How does a small helical protein grip a surface that mixes oil and charge? This site on bacterial large ribosomal subunit protein uL10 offers leucine, isoleucine and proline surfaces among acidic and basic side chains, so a binder must cover nonpolar patches while accommodating their polar neighbours. All structures and effects here are computed predictions of the interface, not measurements.

Target sequence: MDRAQKAESIESLKGVFAEAGSVVVAHNLGLTVAEMEDLRGRLRSAGGAFKVVKNRLALKALEAAEGSEYHGLFKGPVGIAYAENPATAAKVSTEFAKGNDRFVIVGGFMGETVVDLKGVESLSKLPTLDEIRASLLGLLNAPATKIAGVVQAPAAQLARVFNAYATKEAA

Starting binder, the first parent: SDEEEEERERNRRIIALWLRSMRRLLIRSLGLSEEEAREIMLEMAEVFSDRYEEMGVSEEEVEEMIEELFAQ

Each variant is compared with the parent, the best design so far. Mutated residues always belong to the binder.

What does I14V/L30E do? In the first helix, Ile14 rests against target Val115, Gly119, Ser122 and Leu123, and Leu30 against target Leu129.

Prediction: Computed binding goes up, and this variant becomes the parent. Val14 gives up target Val115, while Glu30 keeps target Leu129 and adds a salt bridge to target Arg133. That charge pair is a plausible source of the gain, though the mutations are not tested separately.

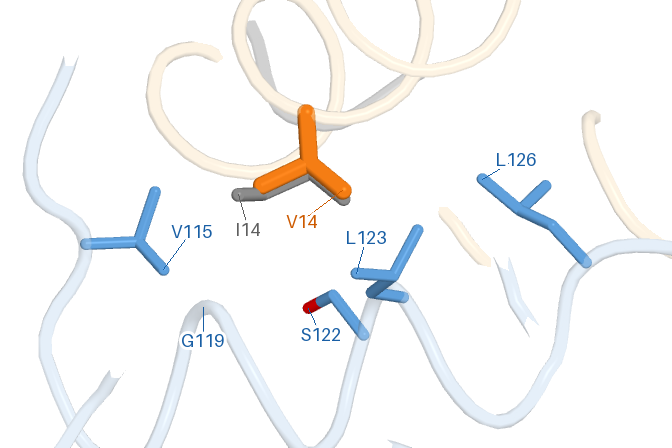
I14V beside target Val115, Gly119, Ser122 and Leu123, with the old side chain gray, the new one orange and target residues blue. Here and below, any dashes link polar atoms that lie close in one sampled model; some don't hold up in repeat predictions, and the text doesn't count them.

How does E39Q/F48Q fare? In the second helix, Glu39 touches target Gln157, and Phe48 covers target Pro127, Glu131, Ile132 and Ser135.

Prediction: Computed binding is essentially unchanged, so the parent stays. Gln39 has no lasting contact, and binder Arg51 loses its salt bridge. Gln48 keeps target Pro127 and hydrogen-bonds to target Ser135, perhaps offsetting the ring's loss.

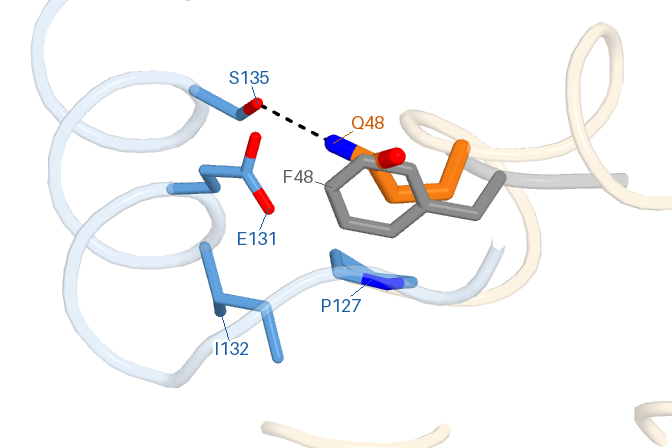
F48Q with target Pro127, Glu131, Ile132 and Ser135.

What about S29Y/R51H? Ser29 hydrogen-bonds to target Glu84. Arg51, though near positively charged target Lys91, pairs with target Glu131, touches Pro127 and hydrogen-bonds to the Lys125 backbone.

Prediction: The pair is expected to hurt and is dropped. Tyr29 only grazes target Glu84, and His51 only grazes target Lys125. Losing polar anchors on both helices probably accounts for the decline.

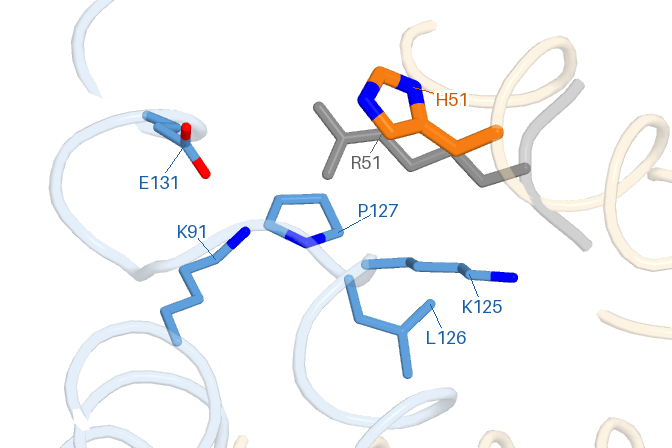
R51H with target Lys91, Lys125, Pro127 and Glu131.

What follows from S21D/E30I? Ser21 hydrogen-bonds to the backbone of target Gly21 and touches Pro86, while Glu30 bridges to target Arg133.

Prediction: Computed binding goes down, and the parent is kept. Asp21 contacts target Pro86 and Met110, and Ile30 target Leu129 and Tyr165, but both original polar links vanish. Extra nonpolar contact seems a poor exchange for them.

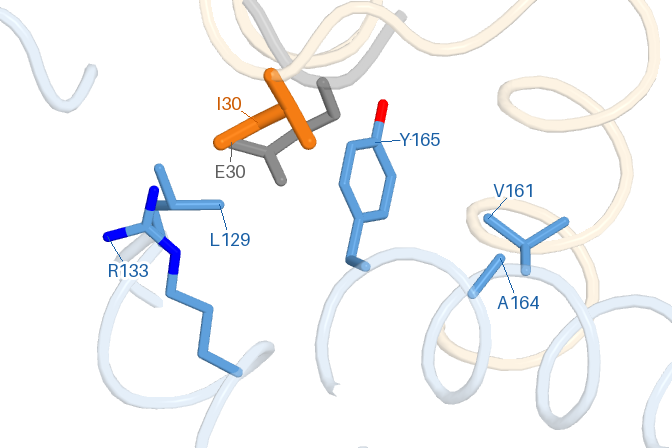
E30I with target Leu129, Arg133 and Tyr165.

How does W18Y/F48Q compare? Trp18 nestles among target Pro86, Leu123, Leu126 and Pro127, hydrogen-bonding to the Pro127 backbone. Phe48 lies across target Pro127 and Ile132.

Prediction: The predicted effect is neutral, and neither mutation is kept. Tyr18 reproduces the tryptophan's contacts, and Gln48 again bonds to target Ser135. Either aromatic residue apparently suits position 18, since each combines a flat ring with a hydrogen-bond donor.

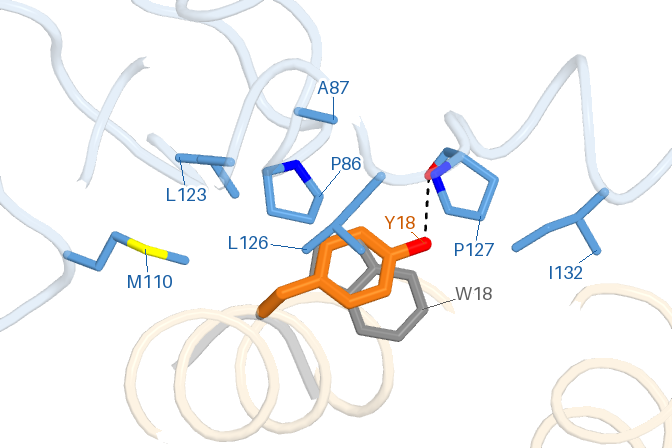
W18Y among target Pro86, Leu123, Leu126 and Pro127.

What happens with I15W/L32E? Ile15 touches target Leu126, and Leu32, in the loop between the helices, touches target Val161.

Prediction: Computed binding holds about level, leaving the parent in place. Trp15 reaches target Pro127 as well as Leu126, but binder Tyr52 loses that leucine and Glu32 finds no stable partner. Gains and losses may cancel.

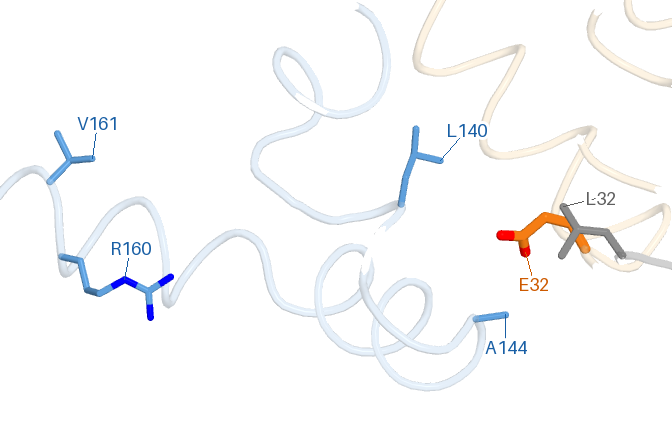
L32E near target Arg160 and Val161.

What is the effect of R13A/L25M? Arg13 merely brushes target Thr113 and Val114, while Leu25 sits against target Glu84, Asn85 and Leu129.

Prediction: This variant is predicted to weaken binding and is set aside. Met25 keeps the same neighbours, Ala13 has none, and binder Leu32 slips off target Val161. These small shifts do not clearly explain the result.

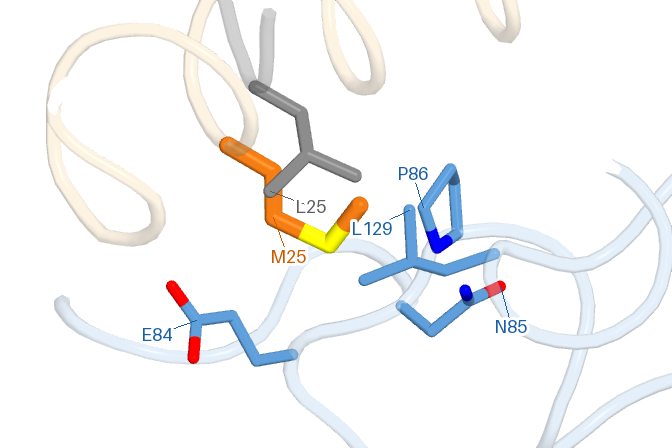
L25M with target Glu84, Asn85 and Leu129.

What comes of S29D/E30L? Ser29 hydrogen-bonds to target Glu84, and Glu30 contacts target Leu129 and Arg133.

Prediction: Affinity is expected to fall, so the parent stands. Asp29 puts negative charge near target Glu19 and Glu84, and Leu30 keeps target Leu129 without the salt bridge. Repulsion and the missing charge pair may both contribute.

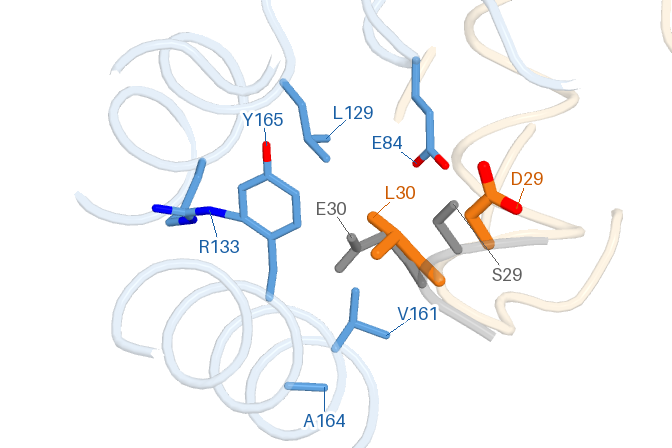
S29D and E30L with target Glu84, Leu129 and Arg133.

How does S29R/I40V turn out? Ser29 bonds to target Glu84, and Ile40, in the second helix, skims target Ile132, Leu136 and Val161.

Prediction: Computed binding barely moves, and the parent remains. Arg29 forms a salt bridge with target Glu84, while Val40 meets target Leu158. One polar link to the glutamate seems to substitute for another.

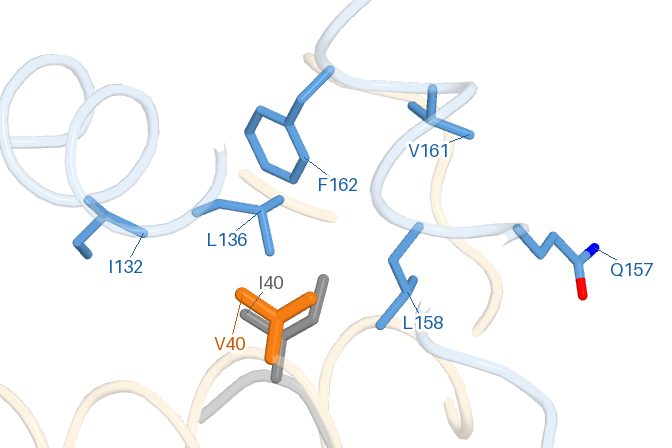
I40V with target Ile132, Leu136, Leu158 and Val161.

And S21A/I40M? Ser21 bonds to the target Gly21 backbone, while Ile40 is only loosely engaged near target Leu136.

Prediction: No real change in affinity is expected, and the variant is not adopted. Ala21 stays against target Gly21 and Pro86, suggesting that small size may matter more here than the hydrogen bond. Met40 gains target Leu136 as binder Met44 loses it.

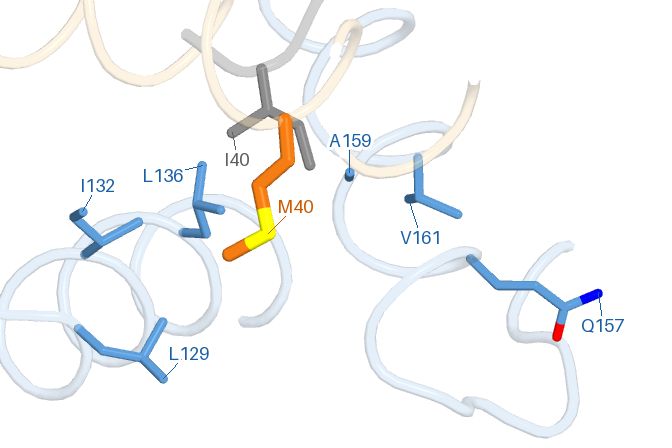
I40M with target Ile132, Leu136 and Val161.

Where does R10Y/L25H lead? Arg10 touches target Gly119 and the like-charged Lys118. Leu25 contacts target Glu84, Asn85 and Leu129.

Prediction: Computed binding goes down sharply, and the variant is discarded. Tyr10 gains hydrogen bonds to target Asp116 and the Gly119 backbone, but His25 retains only target Glu84. A poorly fitting histidine is a reasonable suspect, although the contacts hardly explain so large a drop.

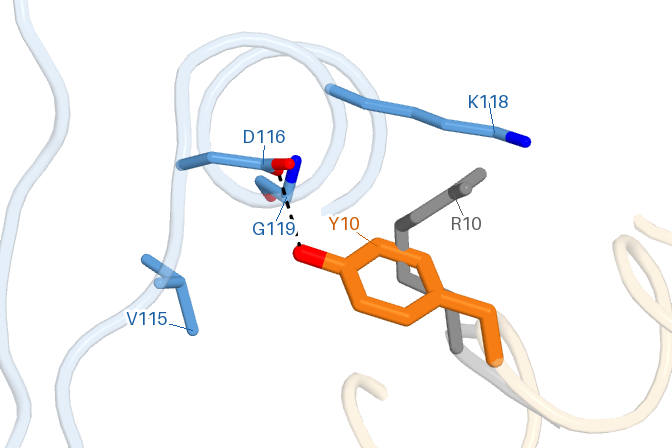
R10Y with target Asp116, Lys118 and Gly119.

What does L17F/L32I bring? Leu17 lies against target Met110 and Thr113, and Leu32 against target Val161.

Prediction: The predicted effect is negative, so the parent is retained. Phe17 keeps target Met110 but moves toward Gly21 and Ser22, and Ile32 makes no steady contact. Binder Arg24 and Ser29 lose their hydrogen bonds, hinting that the bulkier ring displaces the first helix.

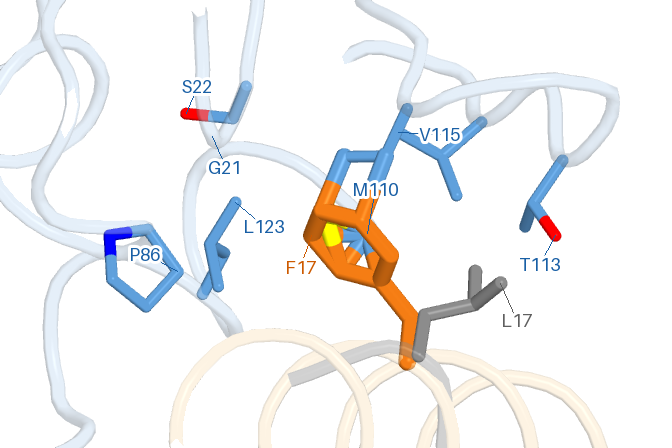
L17F with target Gly21, Ser22, Met110 and Thr113.

How does W18Y/L25Q perform? Trp18 sits between target Pro86, Leu123, Leu126 and Pro127, and Leu25 beside target Glu84, Asn85 and Leu129.

Prediction: These mutations are expected to enhance affinity, and both pass into the new parent. Tyr18 preserves the backbone hydrogen bond and adds target Ala87. Gln25 leaves target Leu129 but hydrogen-bonds to Asn85. Because W18Y was neutral alongside F48Q, the amide's match to this polar loop is the likelier cause, though it is not isolated.

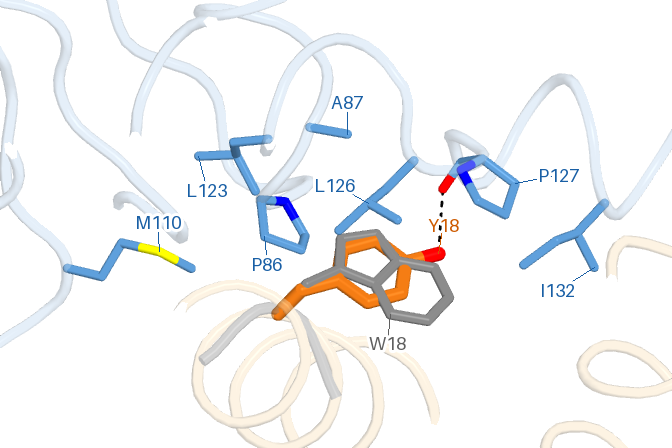
W18Y with target Pro86, Ala87, Leu123, Leu126 and Pro127.

What about L32M/E39Q? In this parent, Leu32 touches target Ala159, and Glu39 has no steady partner.

Prediction: Computed binding stays much the same, and so does the parent. Neither new side chain settles on the target, suggesting that both positions are peripheral.

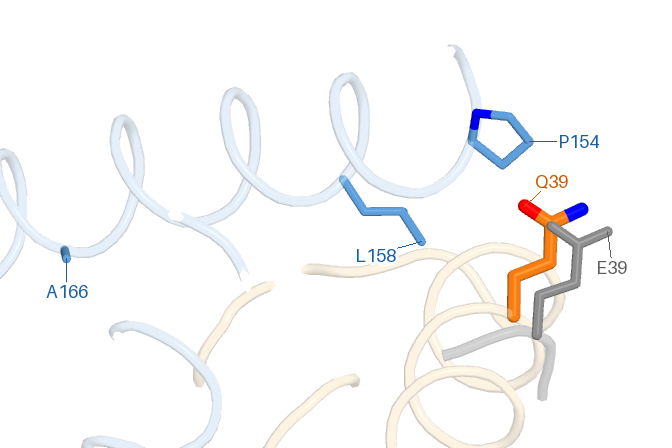
E39Q near target Pro154, Leu158 and Ala166.

What results from Q25H/S29K? Gln25 hydrogen-bonds to target Asn85, and Ser29 to target Glu84.

Prediction: The pair is predicted to weaken binding and is not kept. His25 shifts to target Leu129, and Lys29 pairs with target Glu19. The new salt bridge apparently cannot replace the links to the target's Glu84–Asn85 loop.

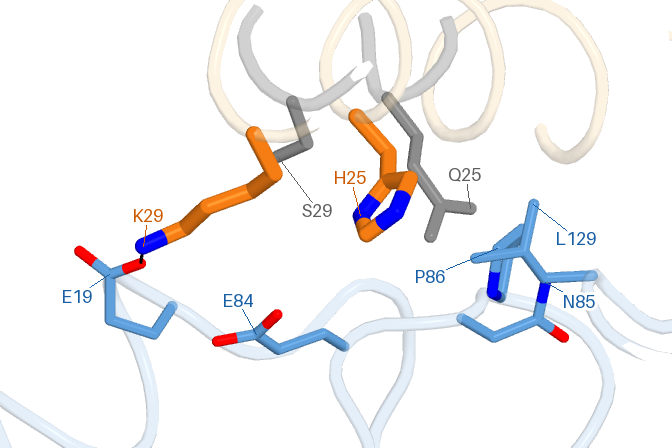
Q25H and S29K with target Glu19, Glu84, Asn85 and Leu129.

The best design overall carries I14V/W18Y/L25Q/L30E. Its interface is modelled with confidence, and it is predicted to bind more strongly than the starting binder.

Final sequence: SDEEEEERERNRRVIALYLRSMRRQLIRSEGLSEEEAREIMLEMAEVFSDRYEEMGVSEEEVEEMIEELFAQ

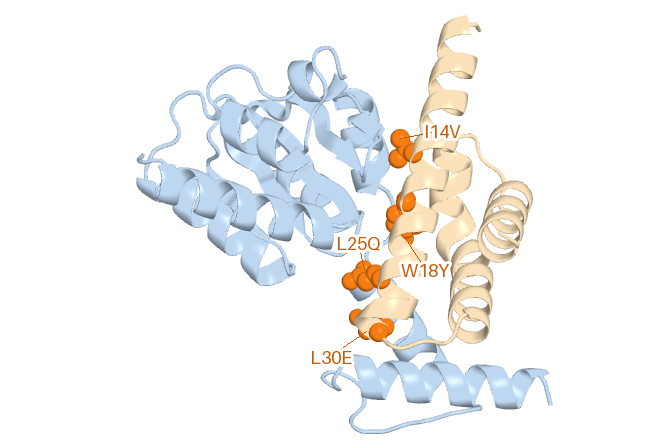
The whole final complex, with the target pale blue, the binder pale orange and side chains that differ from the start as orange spheres.

So what does this target want? The predictions favor a nonpolar core, with binder Val14, Ile15, Leu17 and Met22 around a hydrogen-bonding aromatic residue at position 18, covering target Pro86, Met110, Leu123 and Leu126. From the second helix, Met44 and Phe48 cover target Ile132, although glutamine is tolerated at 48.

Around that core they favor matched polar partners: binder Gln25 for target Asn85, serine or arginine at 29 for target Glu84, Glu30 for target Arg133, and Arg51 for target Glu131. Binder position 21 suits a small side chain, while 32, 39 and 40 appear more permissive.

With the caution that every mutation was tested in a pair, the predictions argue against histidine at binder positions 25 or 51, aspartate at 21 or 29, tyrosine or lysine at 29, phenylalanine at 17, and a nonpolar residue in place of Glu30.